An aspartate on one helix of the target, a winged helix-turn-helix transcriptional regulator from Nitrososphaera, placed a negative charge beside a largely hydrophobic stretch of strand. A nanobody (VHH) was designed against this site. All structures were modeled, so every binding effect below is a prediction rather than a measurement.

Target sequence (possibly a single domain): MKRDRRNFYPSLRVISKILRILLENPTITRTDLCQKAGLNYSRFLNHLDWLGQKGIIELKLDSCRVVVTLTKNGREFTMMLNQNNIR

Starting nanobody, numbered sequentially rather than by an antibody scheme: QVQLQESGGGLVEAGGSLRLSCLGSGLAIALYSTGWFRQAPGKEREFVASISFTGGTTNYADSVKGRFTISRDNAKNTVYLQMSSLKPEDTAVYYCAGRSGINYKVWGQGTQVTVSS

This is the structural model for those sequences.
Amino acid sequence: MKRDRRNFYPSLRVISKILRILLENPTITRTDLCQKAGLNYSRFLNHLDWLGQKGIIELKLDSCRVVVTLTKNGREFTMMLNQNNIR
Amino acid sequence: QVQLQESGGGLVEAGGSLRLSCLGSGLAIALYSTGWFRQAPGKEREFVASISFTGGTTNYADSVKGRFTISRDNAKNTVYLQMSSLKPEDTAVYYCAGRSGINYKVWGQGTQVTVSS
């Protein structure tokens, strides 16, 4: 059973990895995203909730499945991270 | 396309309990972080509780902490607000709302909760 919200502090490395996968996979399920990110499920959900709370991602219905997608603000945030890093 | 419908409101004595339900159309609840809000006559609508779309994160207004519990059952396409130790101050119309991104975009019609003393 999941608990009430804790003081969760995301890992920038994990956030960046999730966002790169979302750029490459515009329509991806939560399960596939978690698998591609190589995260345990609990850590993945905490980061996904954080991204949703910040308005960086949202969930949409695509062909009768629920997918994770970047918002407009999320795309801008991702591009800023890529340019400033930084890679 | 997305519709939310509240139920479970009613009249209850102080100290009592009620469970509100927010039913989504189709797969609607699975798409949203869901919030409960309430509005008493002559007052502004206020936040009560929220639950993330994964169910892993919940938030509560200070006035309801320890008394209210929000939960979700995506198989039933429903979010619940379990209210206990009710006070007359909890009397209001309760609304559920779906958040996508940073805004609550979808709202139910509301259900009346009246707590008598």

Initially, binder S52, T54 and T57 in CDR2 hydrogen-bonded to that aspartate, target D49. Binder L31 in CDR1 lay against the strand, while R99 and S100 in CDR3 bonded to target Q53 and E58. Each design was built from the best so far, termed the reference. Substitutions always refer to the binder.

The first design, S52->N + T58->Y, changed a hydrogen-bond partner of target D49 and a CDR2 residue without steady contacts. Its predicted effect was to reduce binding relative to the starting design. No reliable binding pose emerged, so neither substitution could be singled out.

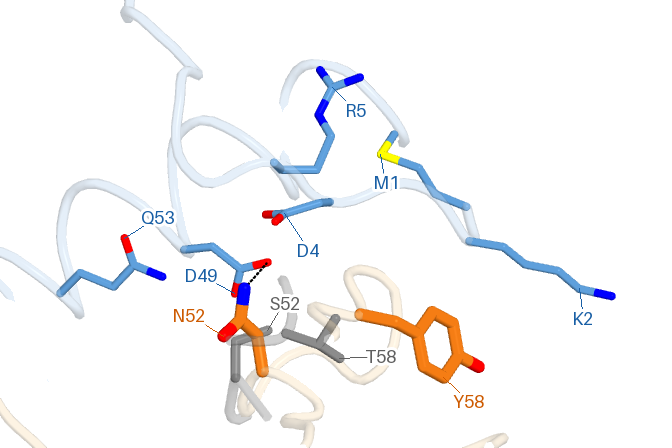
S52->N + T58->Y near target R5, D49 and Q53, with old side chains in gray, new ones in orange and target residues in blue. Each close-up shows one of several predicted models, with close polar atoms joined by dashes; only those that persist from model to model count as bonds in the text.

A30->K + S52->A replaced a CDR1 alanine that grazed target L59, along with the same serine. The reference was predicted to remain the better binder. The complex was again poorly defined. Alanine lacks the hydroxyl that bonded to target D49, but the added lysine could also have been responsible.

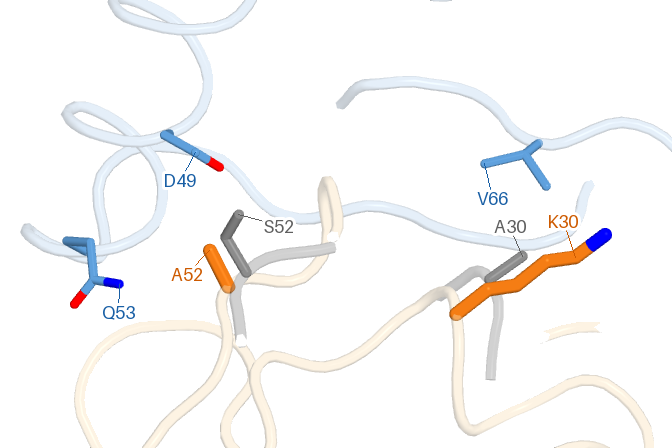
A30->K + S52->A with target D49, Q53 and V66.

In L31->I + G56->R, the leucine had rested against target L59, K60, L61 and V66, and the glycine had only brushed target R3 and D49. The pair was predicted to be strongly stabilizing for binding and became the reference. Binder I31 kept the same neighbors, while R56 reached target S42 and L45 and hydrogen-bonded to S42. The arginine's reach, with a nonpolar stem and polar tip, plausibly explained the gain, although it was not tested alone.

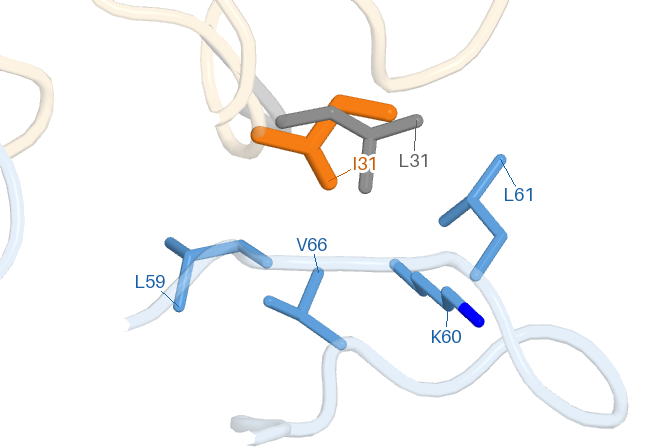
L31->I with target L59, K60, L61 and V66.

T57->V + R99->D removed a hydroxyl bonded to target D49 and an arginine that lay against target Q53 and bonded to its backbone. The computed binding outlook was strongly negative. No dependable pose was found. Both hydrogen-bond donors were gone, and a new carboxylate may have been unwelcome at a site containing target D49 and E58.

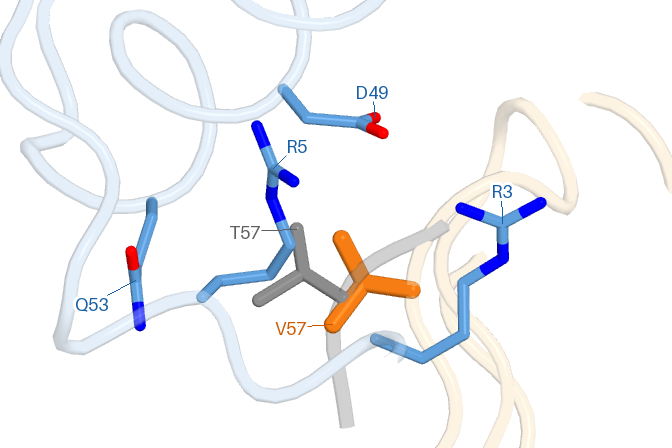
T57->V with target R3, R5, D49 and Q53.

R56->N + K105->H altered the arginine contacting target S42 and L45 and a CDR3 lysine salt-bridged to target E58. The binder bearing them fell far short of the reference in predicted binding. Binder N56 still touched target L45 and bonded to N46, but H105 made no lasting contact, and binder R99 no longer lay against target Q53. Removing positive charge near acidic residues probably contributed.

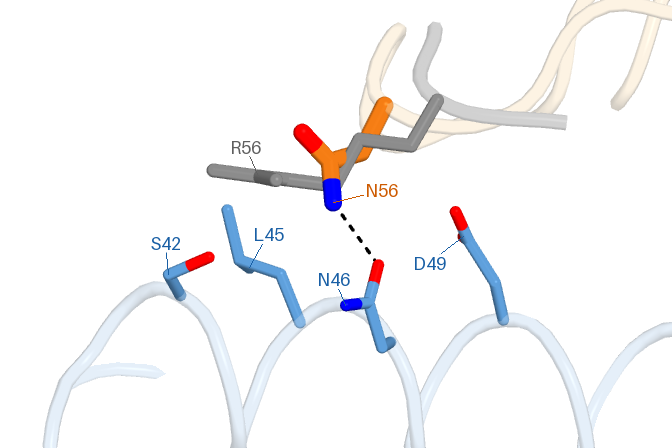
R56->N with target S42, L45, N46 and D49.

F53->W + T54->S changed a CDR2 phenylalanine nestled against target L48, G52 and L59, and a threonine that touched target L45 and bonded to D49. The modeled effect was weaker binding. Binder W53 retained only target L59, and S54 kept the hydrogen bond without the packing. The larger ring presumably fitted less well, while serine lacked threonine's methyl group.

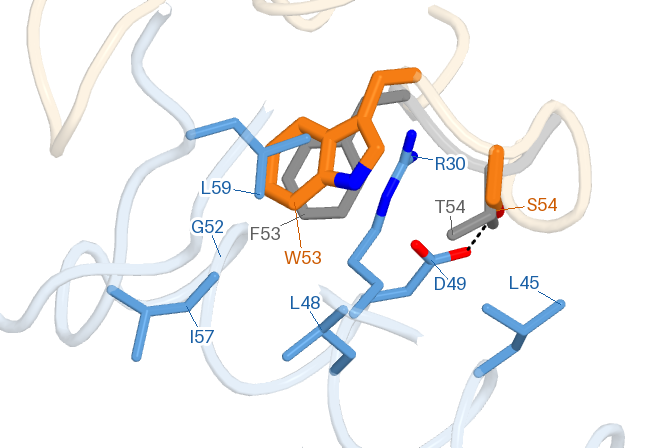
F53->W + T54->S with target L45, L48, D49, G52 and L59.

In S50->W + T57->I, the CDR2 serine had no steady contact and the threonine bonded to target D49. This design was predicted to outperform the reference and replaced it. Binder W50 settled against target Q53, and binder I57 against target D49, W50 and Q53. Binder F53 traded target L48 for I57, T54 added a backbone bond to target D49, and R56 lost its bond to target S42 but gained packing with N46. Added nonpolar coverage of the helix apparently outweighed the lost bonds.

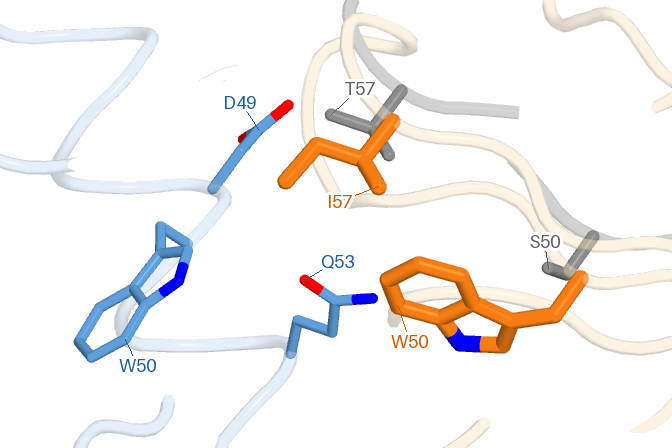
S50->W + T57->I with target D49, W50 and Q53.

W50->V + R99->N replaced the tryptophan against target Q53 and the arginine bonded to that residue's backbone. The pair was computed to be strongly destabilizing for binding. Neither new side chain held a contact, probably because both were too short, and binder S100 lost its bond to target E58.

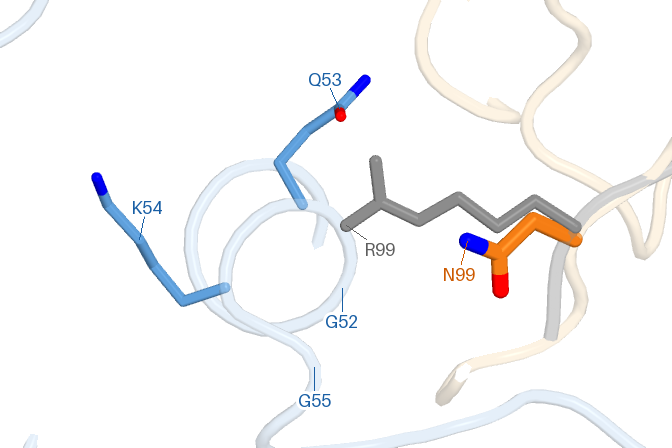
R99->N with target G52, Q53, K54 and G55.

R99->W + G101->H changed that arginine again, with a CDR3 glycine in light contact with target G52, G55, I57, E58 and T71. The predicted outlook was markedly unfavorable. The binder could not be placed with confidence. A ring at position 101 may have crowded a close approach, and tryptophan lacks arginine's charge and flexibility.

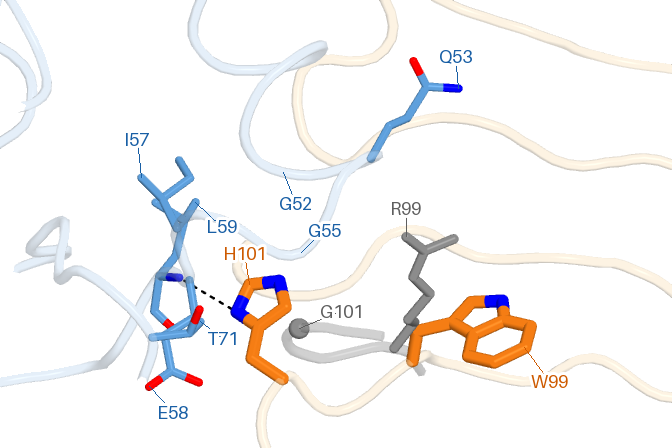
R99->W + G101->H with target G52, Q53, G55, I57, E58 and T71.

I57->V + G101->L shortened the isoleucine covering target D49, W50 and Q53 and gave the same glycine a side chain. The resulting binder was predicted to underperform the reference by a wide margin. Its pose was unresolved. Crowding at position 101 again seemed plausible, although reduced packing at 57 could not be excluded.

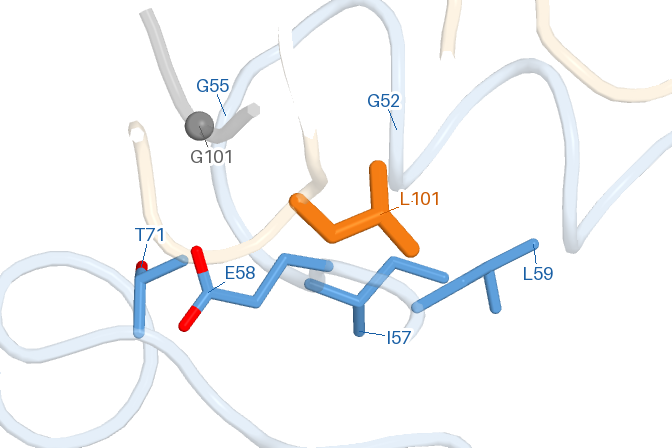
G101->L, overlaid on the reference pose, with target G52, G55, I57, E58, L59 and T71.

I31->V + I57->P altered the isoleucines facing target L59, L61 and V66 on the strands and target D49, W50 and Q53 on the helix. Predicted binding dropped sharply. The pose shifted: binder V31 exchanged target L61 for K60, P57 made no steady contact, and T54 lost its backbone bond to target D49. Proline may have distorted CDR2, while valine offered less hydrophobic reach.

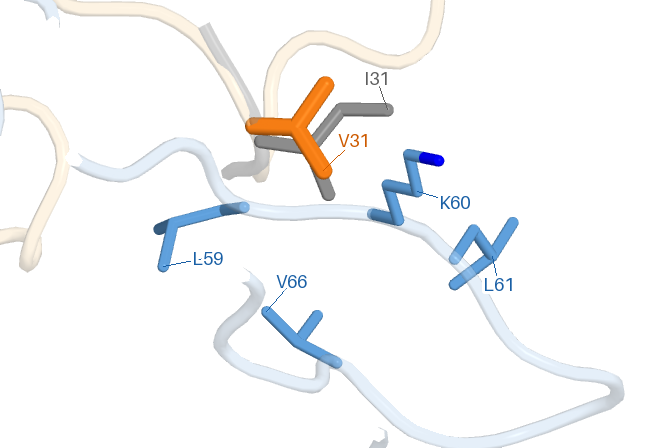
I31->V with target L59, K60, L61 and V66.

G55->R + R99->K replaced a CDR2 glycine at the edge of target D49 and the arginine bonded to the Q53 backbone. The reference was expected to remain by far the better binder. Neither new residue engaged the target steadily, and binder T54 again lost its backbone bond to D49. Lysine kept the charge but not the contact, suggesting a role for arginine's guanidinium group, though a bulky residue at 55 may also have disturbed the loop.

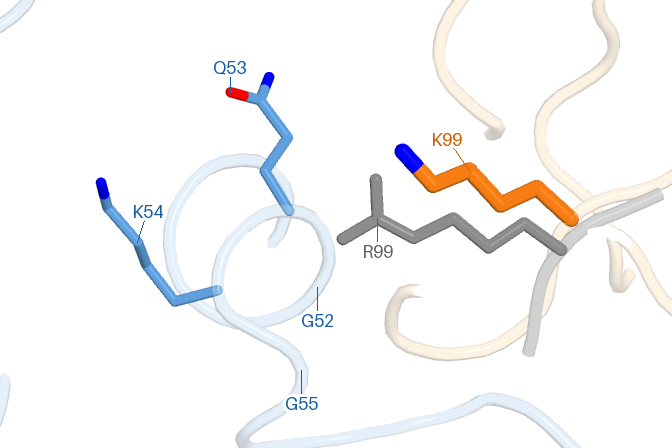
R99->K with target G52, Q53, K54 and G55.

T34->V + T58->V changed threonines in CDR1 and CDR2, neither in steady contact with the target. The pair was predicted to stabilize binding and was carried forward as the reference. The valines also made no steady contact, so the interface did not explain the gain. An effect on the nanobody's own packing was possible.

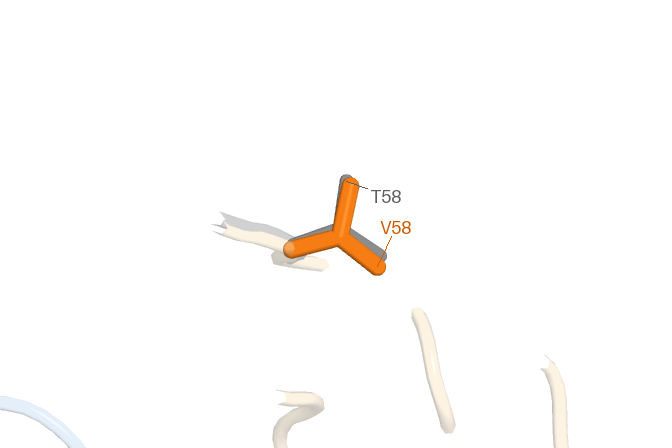
T58->V, with no target residue close enough to be drawn.

T54->P + R56->A replaced residues that both touched target L45 and bonded to D49, with the arginine also bonding to target N46. The modeled outlook was very poor. No convincing pose was obtained. Proline has neither a hydroxyl nor a backbone NH to offer the aspartate, and alanine probably could not reach along the helix.

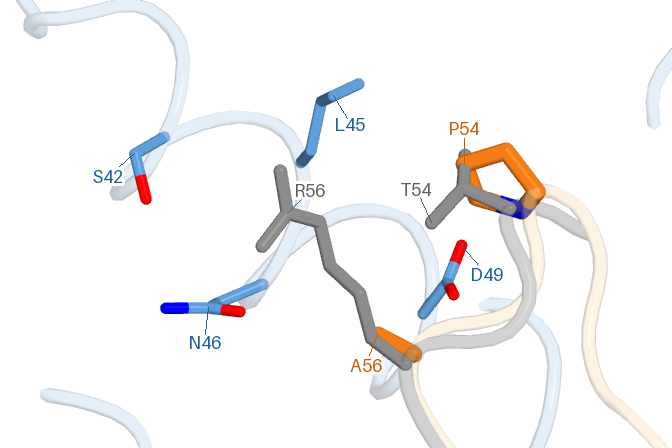
T54->P + R56->A, overlaid on the reference pose, with target S42, L45, N46 and D49.

T54->V + S100->E removed the hydroxyls that bonded to target D49 and E58, respectively. This binder trailed the reference in predicted binding. Binder V54 preserved the packing and backbone bond but lost the side-chain bond, while E100 sat close to target E58. The missing bonds and like-charge repulsion were likely causes.

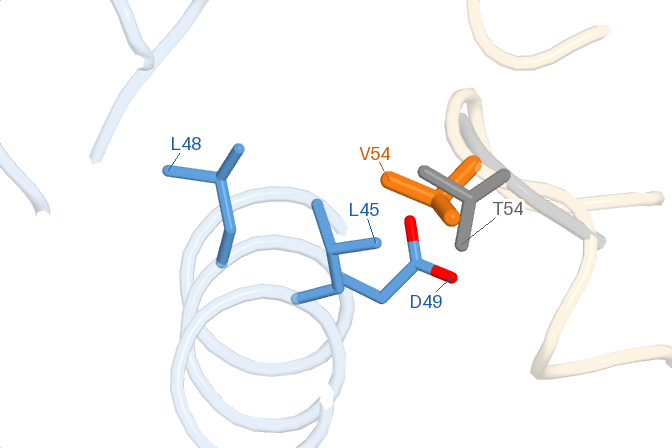
T54->V with target L45, L48 and D49.

W50->P + R56->T changed the tryptophan against target Q53 and the arginine lying along target L45 and N46. The computed effect was a large loss of binding. Binder P50 had no steady contact, and T56 bonded to target D49 but reached neither L45 nor N46. Another bond to the aspartate apparently did not make up for reduced helix coverage or possible backbone strain from proline.

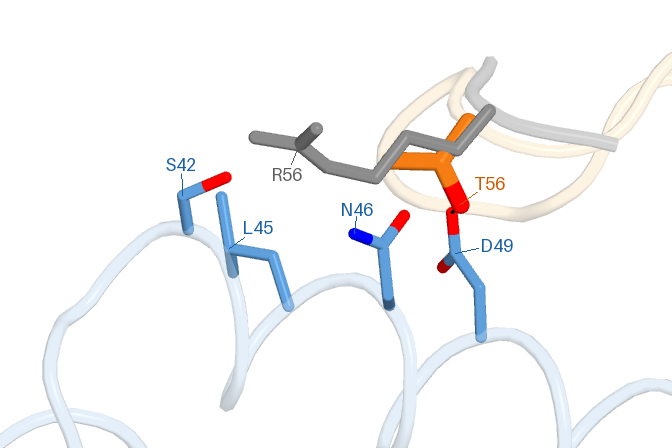
R56->T with target S42, L45, N46 and D49.

S52->A + G55->A altered residues bonded to target D49 through side chain and backbone, respectively. The design was predicted to roughly match the reference, which was retained. Binder A52 still touched the aspartate, A55 kept its backbone bond, and F53 added one. The serine hydroxyl thus seemed dispensable here, perhaps through backbone compensation, so the earlier result with A30->K + S52->A may have reflected the lysine or the different starting interface.

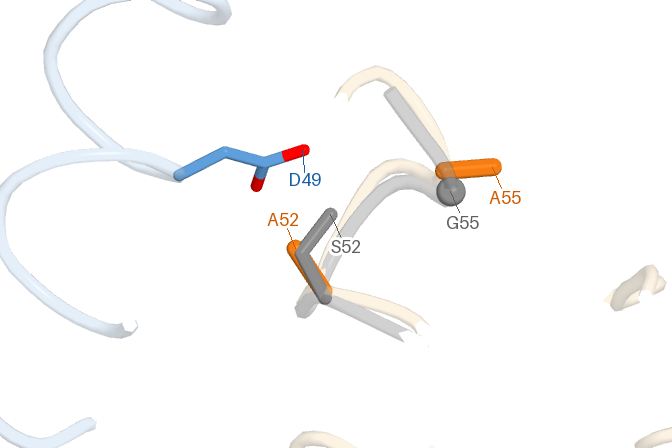
S52->A + G55->A with target D49.

S52->F + G55->M placed larger side chains at those same positions bordering target D49. The pair was predicted to be severely destabilizing for binding. No well-defined complex resulted. Since alanines had been tolerated, crowding around the aspartate at one or both positions was the likely reason.

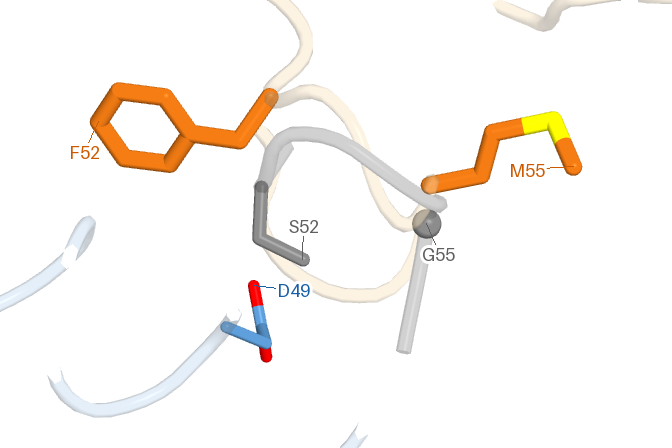
S52->F + G55->M with target D49.

The best design overall carried L31->I + T34->V + S50->W + G56->R + T57->I + T58->V. It had a confidently modeled interface and was predicted to bind far better than the starting nanobody.

Final sequence: QVQLQESGGGLVEAGGSLRLSCLGSGLAIAIYSVGWFRQAPGKEREFVAWISFTGRIVNYADSVKGRFTISRDNAKNTVYLQMSSLKPEDTAVYYCAGRSGINYKVWGQGTQVTVSS

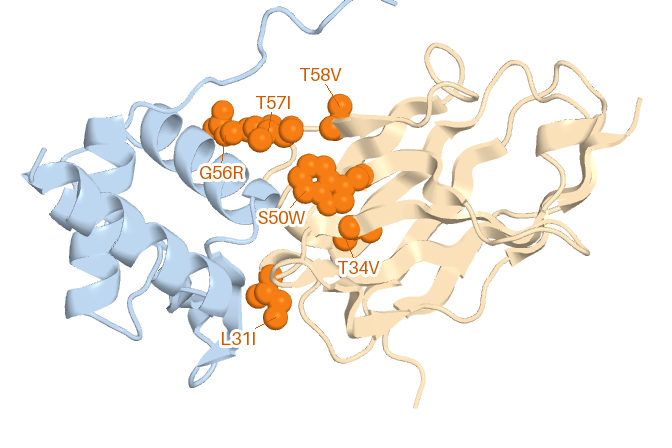
The final complex, with the target in pale blue, the binder in pale orange and side chains that differ from the start as orange spheres.

Because substitutions came in pairs, individual preferences remained inferences. The predictions favored a compact CDR2 surrounding target D49 with side-chain and backbone hydrogen bonds, using threonine at binder position 54 and small residues at 52 and 55. Around it, they favored R56 reaching target L45 and N46, binder W50 and I57 covering the helix near target Q53, and binder F53 and I31 meeting the hydrophobic strand surface at target L59. In CDR3, they favored R99 for the backbone of target G52 and Q53, glycine at 101, and S100, possibly with K105, for target E58. Valines at binder 34 and 58 were favored without direct contacts. The models argued against bulk at binder 52, 55 or 101, tryptophan at 53, proline in CDR2, acidic residues at 99 or 100, and replacing either arginine at 56 or 99.